Target: EVE domain-containing protein, from a Nitrososphaerales archaeon.

Target sequence: MDNRIIKAMQVLEDRVQGGFWSLNRRTGNFYRIKEGDRVIFYIGGREGKRFMGRCTLASEPHPMDTDQRKRVMGYPSALFTHAVNLKNIKLWREPLPVSDLTEELGFIKKKDLWKVYFRRSIIPIPEKDYNGIISRAEG

Starting binder, 75 residues: DDDDEDELFFDVLFRVVEVIQRLASQRGGFNFEEFRANFYEIVYGQDVDADEIYYIAIAFFLDDDDDDDFLLLLE

Predicted starting complex, target first:
């Protein structure tokens, strides 16, 4: 297993344990995030590119508190400025490769370039696509 | 509307990606000045974040993956 995928999974577990997700306020779609939004976690990288689980946002974005800052301090990204709180978190035992769903997901219009859609940190998707991902992962 | 803004963003982004793919395939290597000229021509006058498009397109070309992305469902 590639060391990078192990590290990415450890970060995900740490954020889940802390109950928050870290954000840069300059990221695209930052101001579209609202409390109550339903979320799917995605991990990229050569050995990732998988949907990992789901949650519901328990807050709008807010400046990180002291505990949240401590949790992210060991990472090279000094770009994190804000956090969103998480609730109703479920990580899937079998992460779902995105390549298995590209033909089914309506928000991915350019199927041969689907990876481009996942270069944004925050990606709005329609309810139909959310439900499709959940059905495949949990059904 | 948010859906129209997303559609425009990806229309512009994919036009930039196509330029990168073309320039990357040409003999003699990737010409940065040619890329910059095409990039500005594509984004000129478009209501999009050109810096974000540039960053994403270059990261895609370099296969430089981000490991803390997540999807936000719009309801």
């Amino acid at each position: 297993m590639d060391n990078r995928i192990i590290k990415a999974m450890q970060v995900l577990e740490d954020r889940v344990q802390g109950g928050f997700w870290s954000l840069n306020r300059r990221t695209g779609n930052f101001y579209r995030i609202k409390e109550g939004d339903r979320v799917i976690f995605y991990i990229g990288g050569r050995e990732g590119k998988r949907f990992m689980g789901r949650c519901t946002l328990a807050s709008e974005p807010h400046p990180m508190d002291t505990d949240q800052r401590k949790r992210v301090m060991g990472y090279p990204s000094a770009l994190f400025t804000h956090a969103v709180n998480l609730k109703n978190i479920k990580l899937w035992r079998e992460p779902l490769p995105v390549s298995d769903l590209t033909e089914e997901l309506g928000f991915i219009k350019k199927k041969d370039l689907w990876k481009v859609y996942f270069r944004r940190s925050i990606i709005p998707i329609p309810e139909k696509d959310y439900n499709g991902i959940i059905s495949r992962a949990e059904g | 509307d948010d859906d129209d803004e997303d559609e425009l963003f990806f229309d512009v982004l994919f036009r930039v990606v196509e330029v990168i793919q073309r320039l990357a395939s040409q003999r003699g290597g990737f010409n940065f000045e040619e890329f910059r000229a095409n990039f500005y021509e594509i984004v000129y006058g478009q209501d999009v974040d050109a810096d974000e498009i540039y960053y994403i397109a270059i990261a895609f070309f370099l296969d430089d993956d981000d490991d803390d992305d997540f999807l936000l469902l719009l309801e």

Every structure described here, and the direction of every change in binding, was computed; none of it has been confirmed by measurement.

## Step 1: Asp2Gln

Asp2Gln: binding was predicted to hold steady versus the starting design, so the substitution was not carried forward. Residue 2 sits at the start of the binder's first helix. Asp2 lay against the target's Arg32 and formed a salt bridge with it; Gln2 kept the contact but, being uncharged, lost the salt bridge. That charge pair probably contributed little on its own.

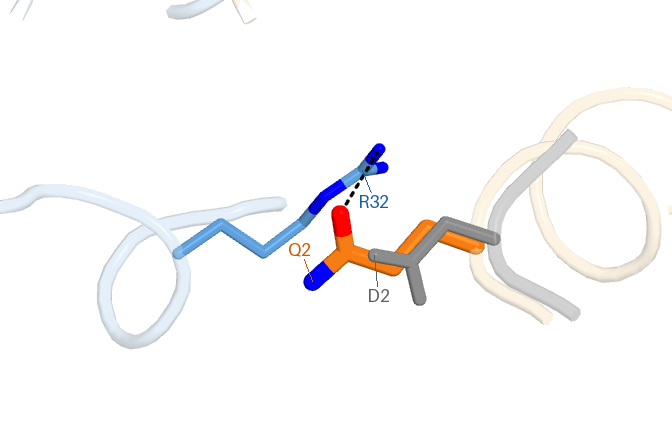
Close-up of Asp2Gln near the target's Arg32, with the old side chain in gray, the new one in orange and the target's residue in blue. In every panel, a dashed line is a polar contact in that particular model; the text follows the consensus of the predictions, so the two can differ.

## Step 2: Phe9Ile

The Phe9Ile variant showed sharply reduced predicted binding to the target, and the starting design remained the current lead. Phe9, on the first helix, rested on the target's Arg120. With Ile9 the model gave no placement firm enough to read, so there are no new contacts to compare. A likely factor is the loss of a broad aromatic ring that could cover the long arginine side chain.

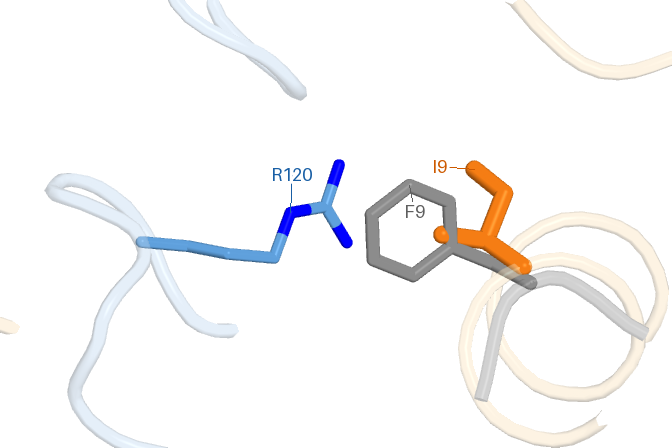
Close-up of Phe9Ile near the target's Arg120.

## Step 3: Leu71Ser

The predicted call for Leu71Ser was that it enhances binding, and it became the current lead. Residue 71 lies in the binder's C-terminal strand. Leu71 only grazed the target's Val39, Ile40 and Ile123. Ser71 paired backbone to backbone with Tyr42, touched Tyr42, Ser121 and Ile123, and used its side chain to hydrogen-bond the backbone of Phe118 and Arg120. The binder also shifted in the model, bringing Asp69 into a salt bridge with the target's Arg119. A small polar side chain probably suits this spot because exposed backbone is within its reach.

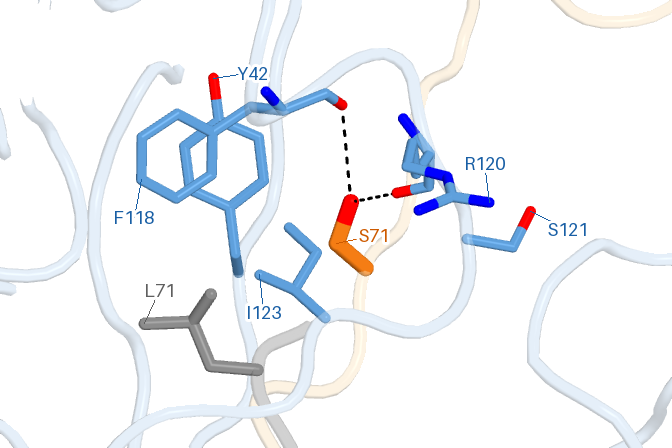
Close-up of Leu71Ser, the old binder laid onto the new pose, with the target's Tyr42, Phe118, Arg120, Ser121 and Ile123.

## Step 4: Gln21Asn + Leu72Phe

Carrying Gln21Asn + Leu72Phe, the complex was predicted to be less stable than the current lead, which stayed in place. On the first helix, Gln21 had merely brushed the target's Leu113, and Asn21 made no lasting contact. In the strand, Phe72 kept everything Leu72 had: contact with Trp21, Val39, Phe41 and Ile122, and backbone pairing with Ser121 and Ile123. It even added Leu86. The contacts do not explain the loss; the larger ring may fit less comfortably, but the two substitutions were not separated.

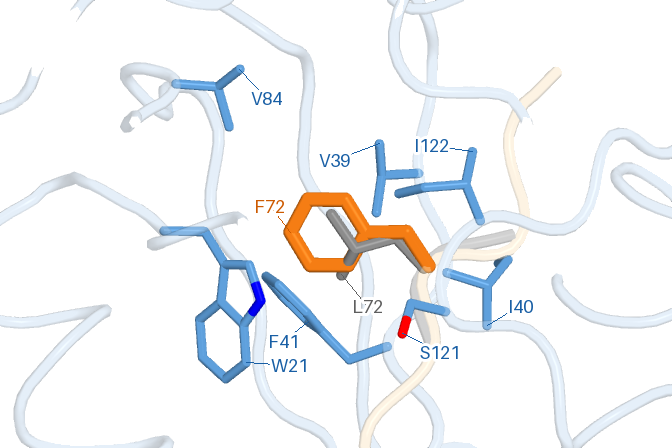
Close-up of Leu72Phe with the target's Trp21, Val39, Ile40, Phe41, Val84, Ser121 and Ile122.

## Step 5: Phe9Leu + Glu75Asp

Phe9Leu + Glu75Asp: predicted binding deteriorated badly versus the current lead, and neither substitution was kept. Leu9 only skimmed the target's Arg120, where Phe9 had rested on it. At the C-terminus, Asp75 preserved the salt bridge and backbone pairing with the target's Arg38, and its side chain gained a hydrogen bond to the backbone of Glu127. Since residue 75 held its contacts, the weaker cover over Arg120 is the likelier problem, though the pair was tested together.

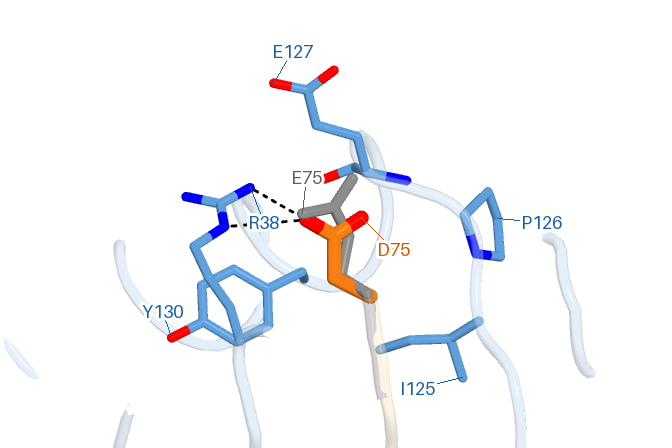
Close-up of Glu75Asp with the target's Arg38, Ile125, Pro126, Glu127 and Tyr130.

## Step 6: Leu72Ser

The Leu72Ser variant showed far weaker predicted binding to the target, leaving the current lead unchanged. Leu72 sat against the target's Trp21, Val39, Phe41 and Ile122 while its backbone paired with Ser121 and Ile123. No trustworthy arrangement emerged for Ser72. The surroundings are largely hydrophobic, so a small polar side chain probably gives up contact that leucine supplied. Serine had helped at neighboring residue 71, where its side chain met the target's backbone instead.

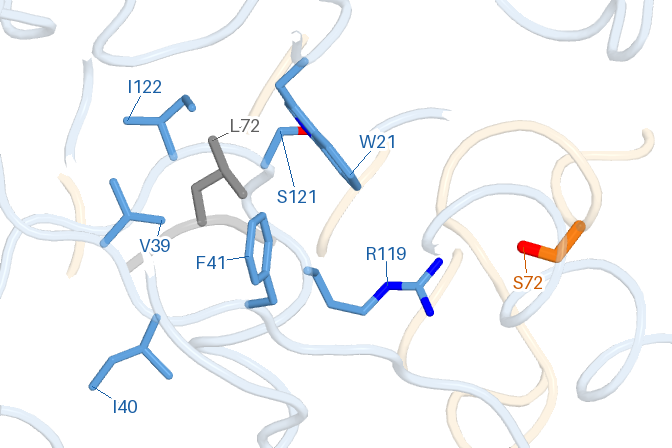
Close-up of Leu72Ser, the variant laid onto the earlier design's pose, with the target's Trp21, Val39, Ile40, Phe41, Arg119, Ser121 and Ile122.

## Step 7: Leu73Tyr

The predicted call for Leu73Tyr was that it greatly reduces binding, so Leu73 was retained. This strand residue paired its backbone with the target's Ile40 and set its side chain among Phe51, Phe107, Phe118, Ile123 and Ile125. The model could not place the tyrosine variant reliably. A plausible reason is that tyrosine's extra bulk and polar hydroxyl are poorly matched to a hydrophobic site already filled by leucine.

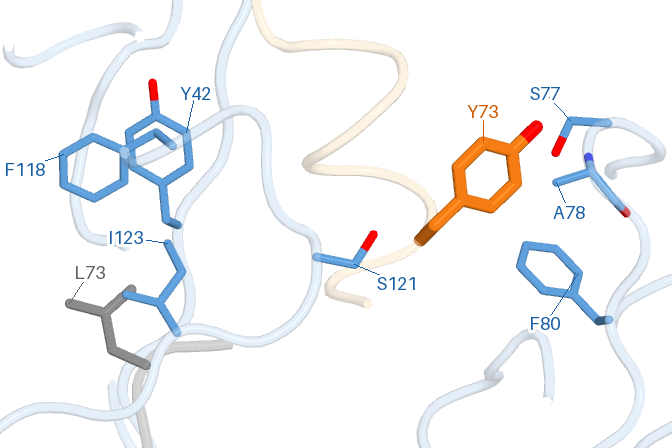
Close-up of Leu73Tyr, the variant laid onto the earlier design's pose, with the target's Tyr42, Ser77, Ala78, Phe80, Phe118, Ser121 and Ile123.

## Step 8: Phe9Ile + Ile56Leu

Carrying Phe9Ile + Ile56Leu, the complex was predicted to be much less stable than the current lead, which was kept. Phe9 had covered the target's Arg120, and Ile56, on the binder's third helix, had lain against Arg119. Neither new side chain could be placed with assurance. Phe9Ile had already failed in prediction by itself, so it may account for much of this loss; the effect of Ile56Leu cannot be told apart.

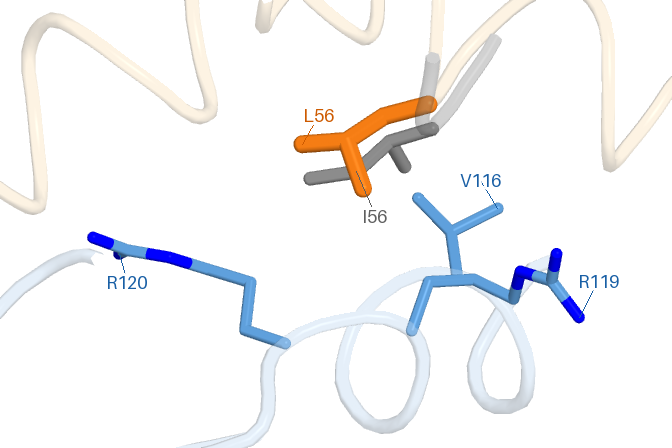
Close-up of Ile56Leu with the target's Val116, Arg119 and Arg120.

## Step 9: Phe10Leu + Phe60Glu

Phe10Leu + Phe60Glu: binding was predicted to improve over the current lead, and both substitutions were carried forward. On the first helix, Phe10 had touched the target's Tyr117; Leu10 touched Tyr117 and Arg120. On the third helix, Phe60 had rested on Leu113 and Val116, whereas Glu60 kept Val116 and formed a salt bridge with Arg119. Elsewhere, Asp3 gained a salt bridge with Arg32, and Asp6 exchanged its salt bridge with Arg32 for one with Arg120. Glu60's negative charge beside an arginine is a reasonable part of the explanation, but the pair shares the credit.

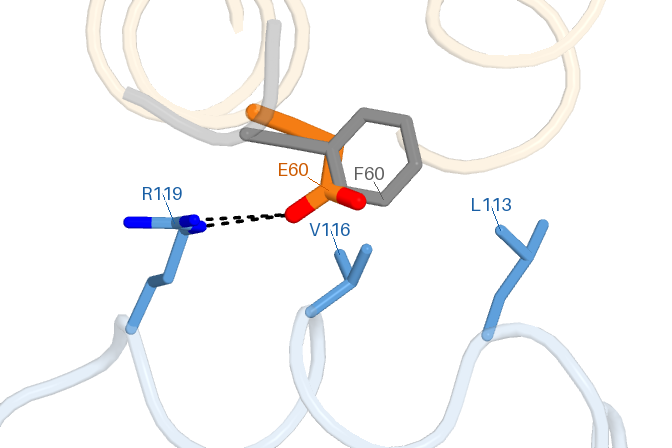
Close-up of Phe60Glu with the target's Leu113, Val116 and Arg119.

## Step 10: Asp6Leu

The Asp6Leu variant showed severely reduced predicted binding to the target, and Asp6 stayed in the current lead. On the first helix, Asp6 formed a salt bridge with the target's Arg120 and lay beside Pro124. Leu6 turned to Tyr117 instead. Glu5 picked up a salt bridge with Arg120, but Leu10 lost its contact there and Asp3 exchanged Arg32 for Lys109. Leucine cannot answer arginine's charge, and the substitute pairings apparently did not compensate.

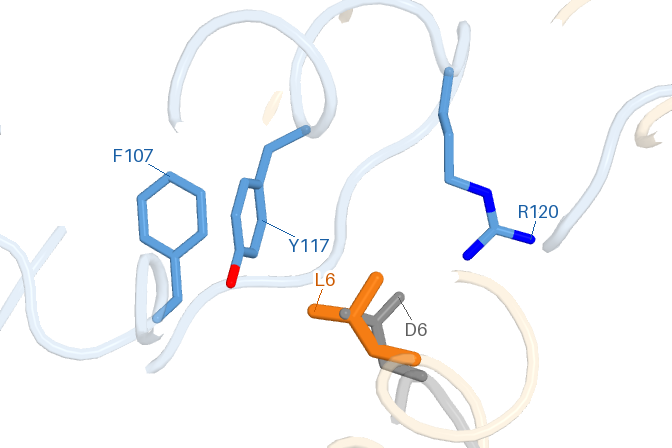
Close-up of Asp6Leu, the old binder laid onto the new pose, with the target's Phe107, Tyr117 and Arg120.

## Step 11: Glu5Asp + Ser71Trp

The predicted call for Glu5Asp + Ser71Trp was that the pair reduces binding, and the current lead stood. Residue 5 had no lasting contact with the target before or after. Trp71 kept the backbone pairing with Tyr42 and touched Tyr42, Arg120 and Ser121, but Ser71's side-chain hydrogen bonds to the backbone of Phe118 and Arg120 disappeared. Asp69 also lost its backbone pairing with the target's Gly44. Bulky tryptophan probably cannot replace serine's small polar group here, although the pair was not split.

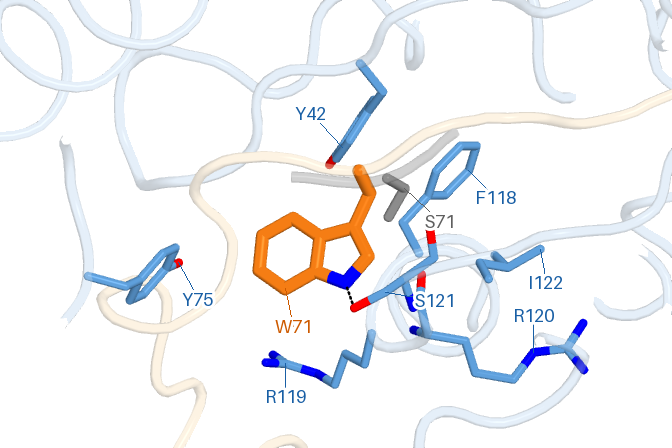
Close-up of Ser71Trp with the target's Tyr42, Tyr75, Phe118, Arg119, Arg120, Ser121 and Ile122.

## Step 12: Asp63Arg + Leu73Glu

Carrying Asp63Arg + Leu73Glu, the complex was predicted to be far less stable than the current lead, so neither substitution was retained. In the loop before the strand, Asp63 had only skirted the target's Arg119; Arg63 put like charge close to it. Glu73 lost leucine's hydrophobic contacts and its backbone pairing with Ile40, and the binder shifted. Both changes look unfavorable on charge grounds, one facing an arginine and the other a hydrophobic site, but their shares are unknown.

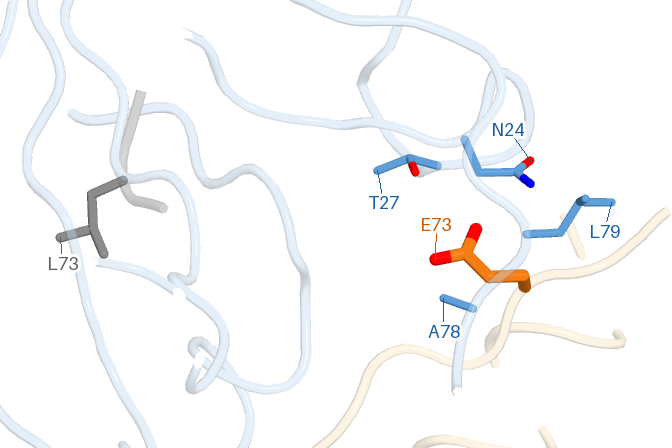
Close-up of Leu73Glu, the old binder laid onto the new pose, with the target's Asn24, Thr27, Ala78 and Leu79.

## Step 13: Val17Ile + Phe70Gly

Val17Ile + Phe70Gly: predicted binding improved over the current lead, which now took on both substitutions. On the first helix, Val17 had just grazed the target's Leu113 and Val116; the larger Ile17 settled against Val116. At the start of the strand, Phe70 had lain on Ala8, Val11, Trp21 and Ile43, while Gly70 made only light contact. Elsewhere, Asp51 gained a salt bridge with Arg26, and Asp63 one with Lys115. The local contacts do not show why losing Phe70 was tolerated, and the pair cannot be divided.

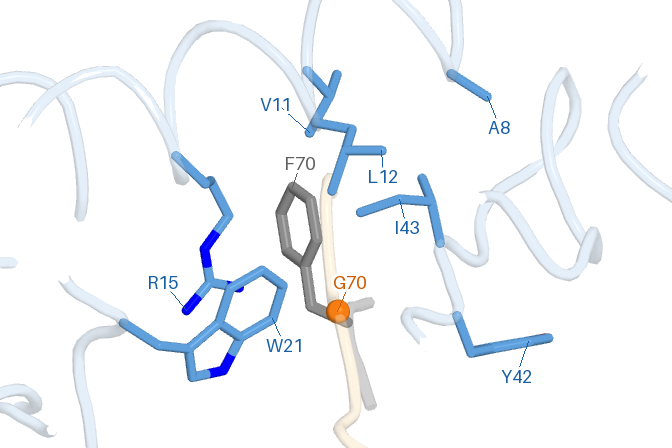
Close-up of Phe70Gly with the target's Ala8, Val11, Leu12, Arg15, Trp21, Tyr42 and Ile43.

## Step 14: Asp68Ser + Leu73Asn

The Asp68Ser + Leu73Asn variant showed drastically reduced predicted binding to the target, and the current lead was left as it was. Asp68, in the loop before the strand, had brushed Ile6, Val11 and Arg15; Ser68 brushed Lys7 and Met9. Asn73 lost the backbone pairing with Ile40 and the surrounding hydrophobic contacts, keeping only a faint touch on Leu79. Polar asparagine is probably a poor replacement for Leu73, but the contribution of Asp68Ser remains unresolved.

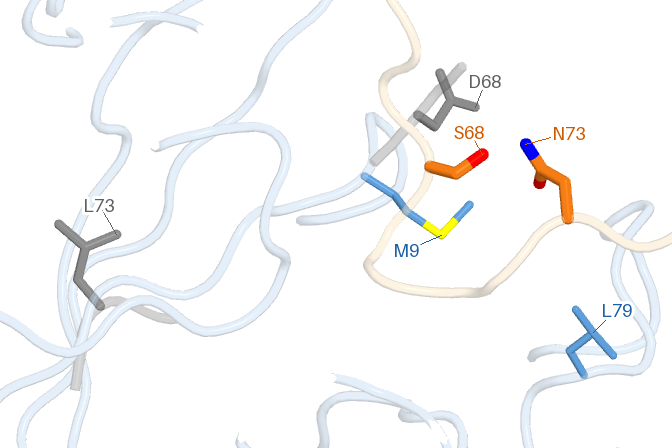
Close-up of Leu73Asn and Asp68Ser, the old binder laid onto the new pose, with the target's Met9 and Leu79.

## Step 15: Asp68Asn

The predicted call for Asp68Asn was that it enhances binding, and it joined the current lead. Where Asp68 had made only glancing contacts, the side chain of Asn68 hydrogen-bonded to the backbone of the target's Phe118 and Arg120. Nearby, Asp67 gained a salt bridge with Arg119, while Ser71 gave up its hydrogen bond to Phe118's backbone but kept the one to Arg120's. A neutral, polar amide seems well suited to this stretch of exposed backbone.

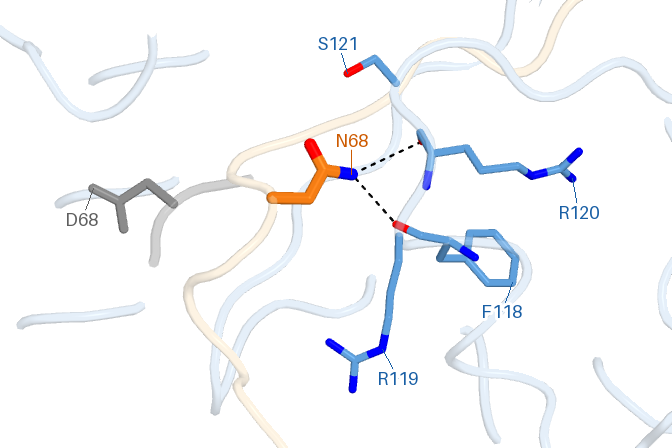
Close-up of Asp68Asn, the old binder laid onto the new pose, with the target's Phe118, Arg119, Arg120 and Ser121.

## Step 16: Asp4Ala + Leu74Ile

Carrying Asp4Ala + Leu74Ile, the complex was predicted to be about as stable as the current lead, so neither was adopted. Residue 4, on the first helix, had no lasting contact in either version. In the strand, Ile74 retained Ile33, Ile122 and the backbone pairing with Ile123 and Ile125, but dropped contact with Arg32 and Asp37. Leucine and isoleucine are similar in size and equally nonpolar, which fits the small effect.

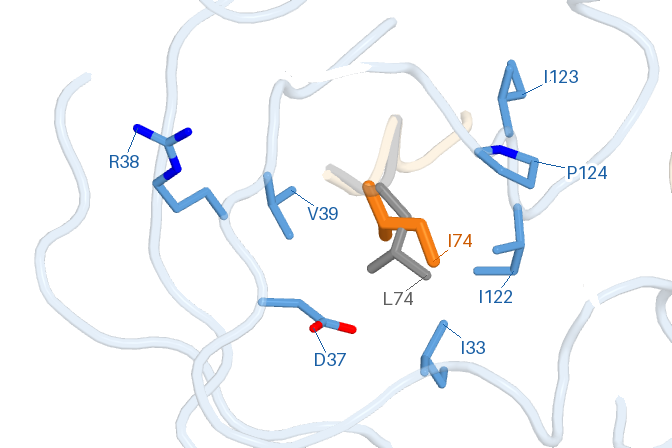
Close-up of Leu74Ile from the paired variant, with the target's Ile33, Asp37, Arg38, Val39, Ile122, Ile123 and Pro124.

## Step 17: Leu74Ile

Leu74Ile: binding was predicted to hold steady versus the current lead, which kept Leu74. Tested alone, Ile74 still touched the target's Ile33, Asp37 and Ile122 and preserved both backbone pairings; only the contact with Arg32 went. This isolates the swap and suggests that either branched hydrophobic side chain serves here.

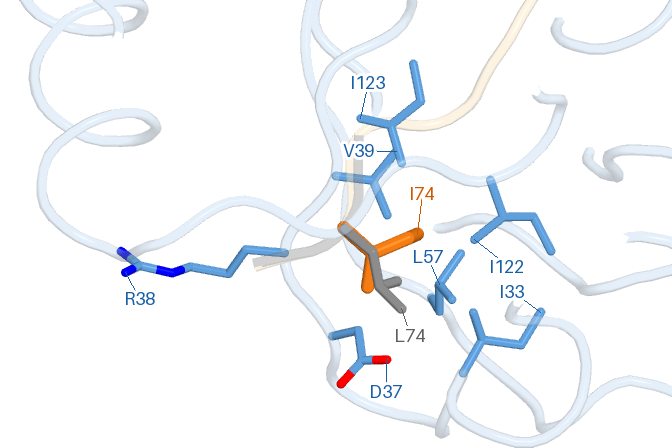
Close-up of Leu74Ile tested alone, with the target's Ile33, Asp37, Arg38, Val39, Leu57, Ile122 and Ile123.

## Step 18: Ile17Leu + Glu75Asp

The Ile17Leu + Glu75Asp variant showed reduced predicted binding to the target, and neither substitution entered the current lead. Leu17 stayed against Val116, as Ile17 had. Asp75 kept its salt bridge and backbone pairing with Arg38 and its contact with Tyr130, but no longer touched Glu127. The shorter acid may reach less of the surface, yet these contacts give no firm explanation, and the pair was not separated.

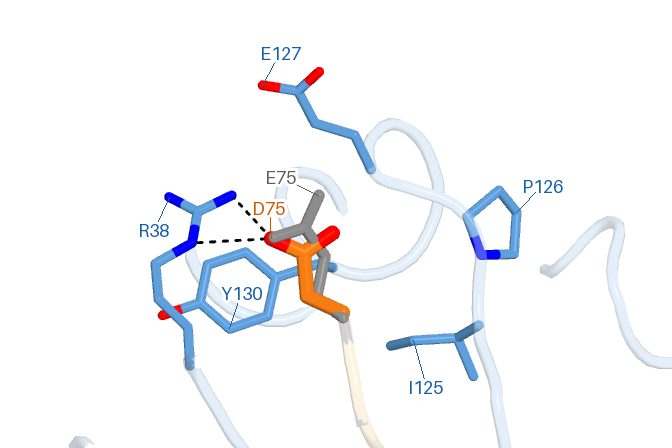
Close-up of Glu75Asp from the pair with Ile17Leu, showing the target's Arg38, Ile125, Pro126, Glu127 and Tyr130.

## The resulting design

The best design overall was the one from Step 15, with Phe10Leu, Val17Ile, Phe60Glu, Asp68Asn, Phe70Gly and Leu71Ser. Its binding was predicted to be far better than the starting design's.

Final binder: DDDDEDELFLDVLFRVIEVIQRLASQRGGFNFEEFRANFYEIVYGQDVDADEIYYIAIAEFLDDDDDNDGSLLLE

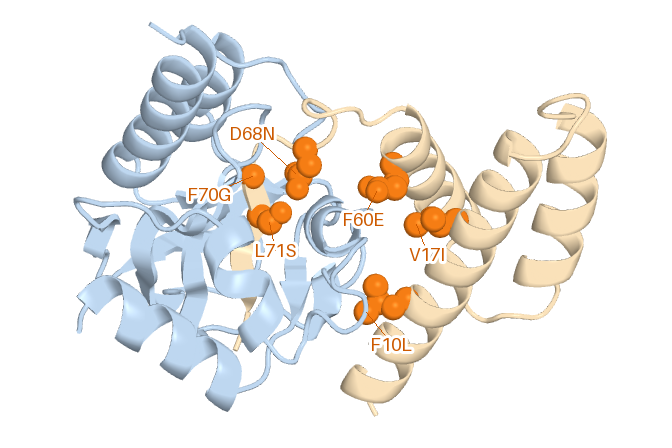
The whole final complex, with the target in pale blue, the binder in pale orange and the side chains that differ from the start as orange spheres.

## What this target wants from a binder

The predictions favor a C-terminal strand that pairs with the target's backbone and places hydrophobic side chains at 72, 73 and 74. Leucine is the safest choice at 73: every variant there fell far behind, though only tyrosine was tested alone. At 72, serine was costly by itself and phenylalanine lost ground in a pair. At 74, leucine and isoleucine were interchangeable.

Next to those residues, small or neutral polar side chains did better where they reached the backbone of Phe118 and Arg120: serine at 71 and asparagine at 68, each supported by a single-substitution test. Hydrophobic bulk at 71 is best avoided.

The first helix should keep Phe9 over Arg120 and an acid at position 6. Asp2 is more forgiving. Around Arg119, Arg120 and Lys115, the predictions lean toward acidic partners such as Glu60 and Asp63, and against adding positive charge, though the tests at 60 and 63 were both paired.

Leu10 with Glu60, and Ile17 with Gly70, are best treated as pairs whose individual merits are unknown. Glu75 is sensibly kept for its contacts with Arg38, but the case against aspartate there is weak, since it never appeared alone.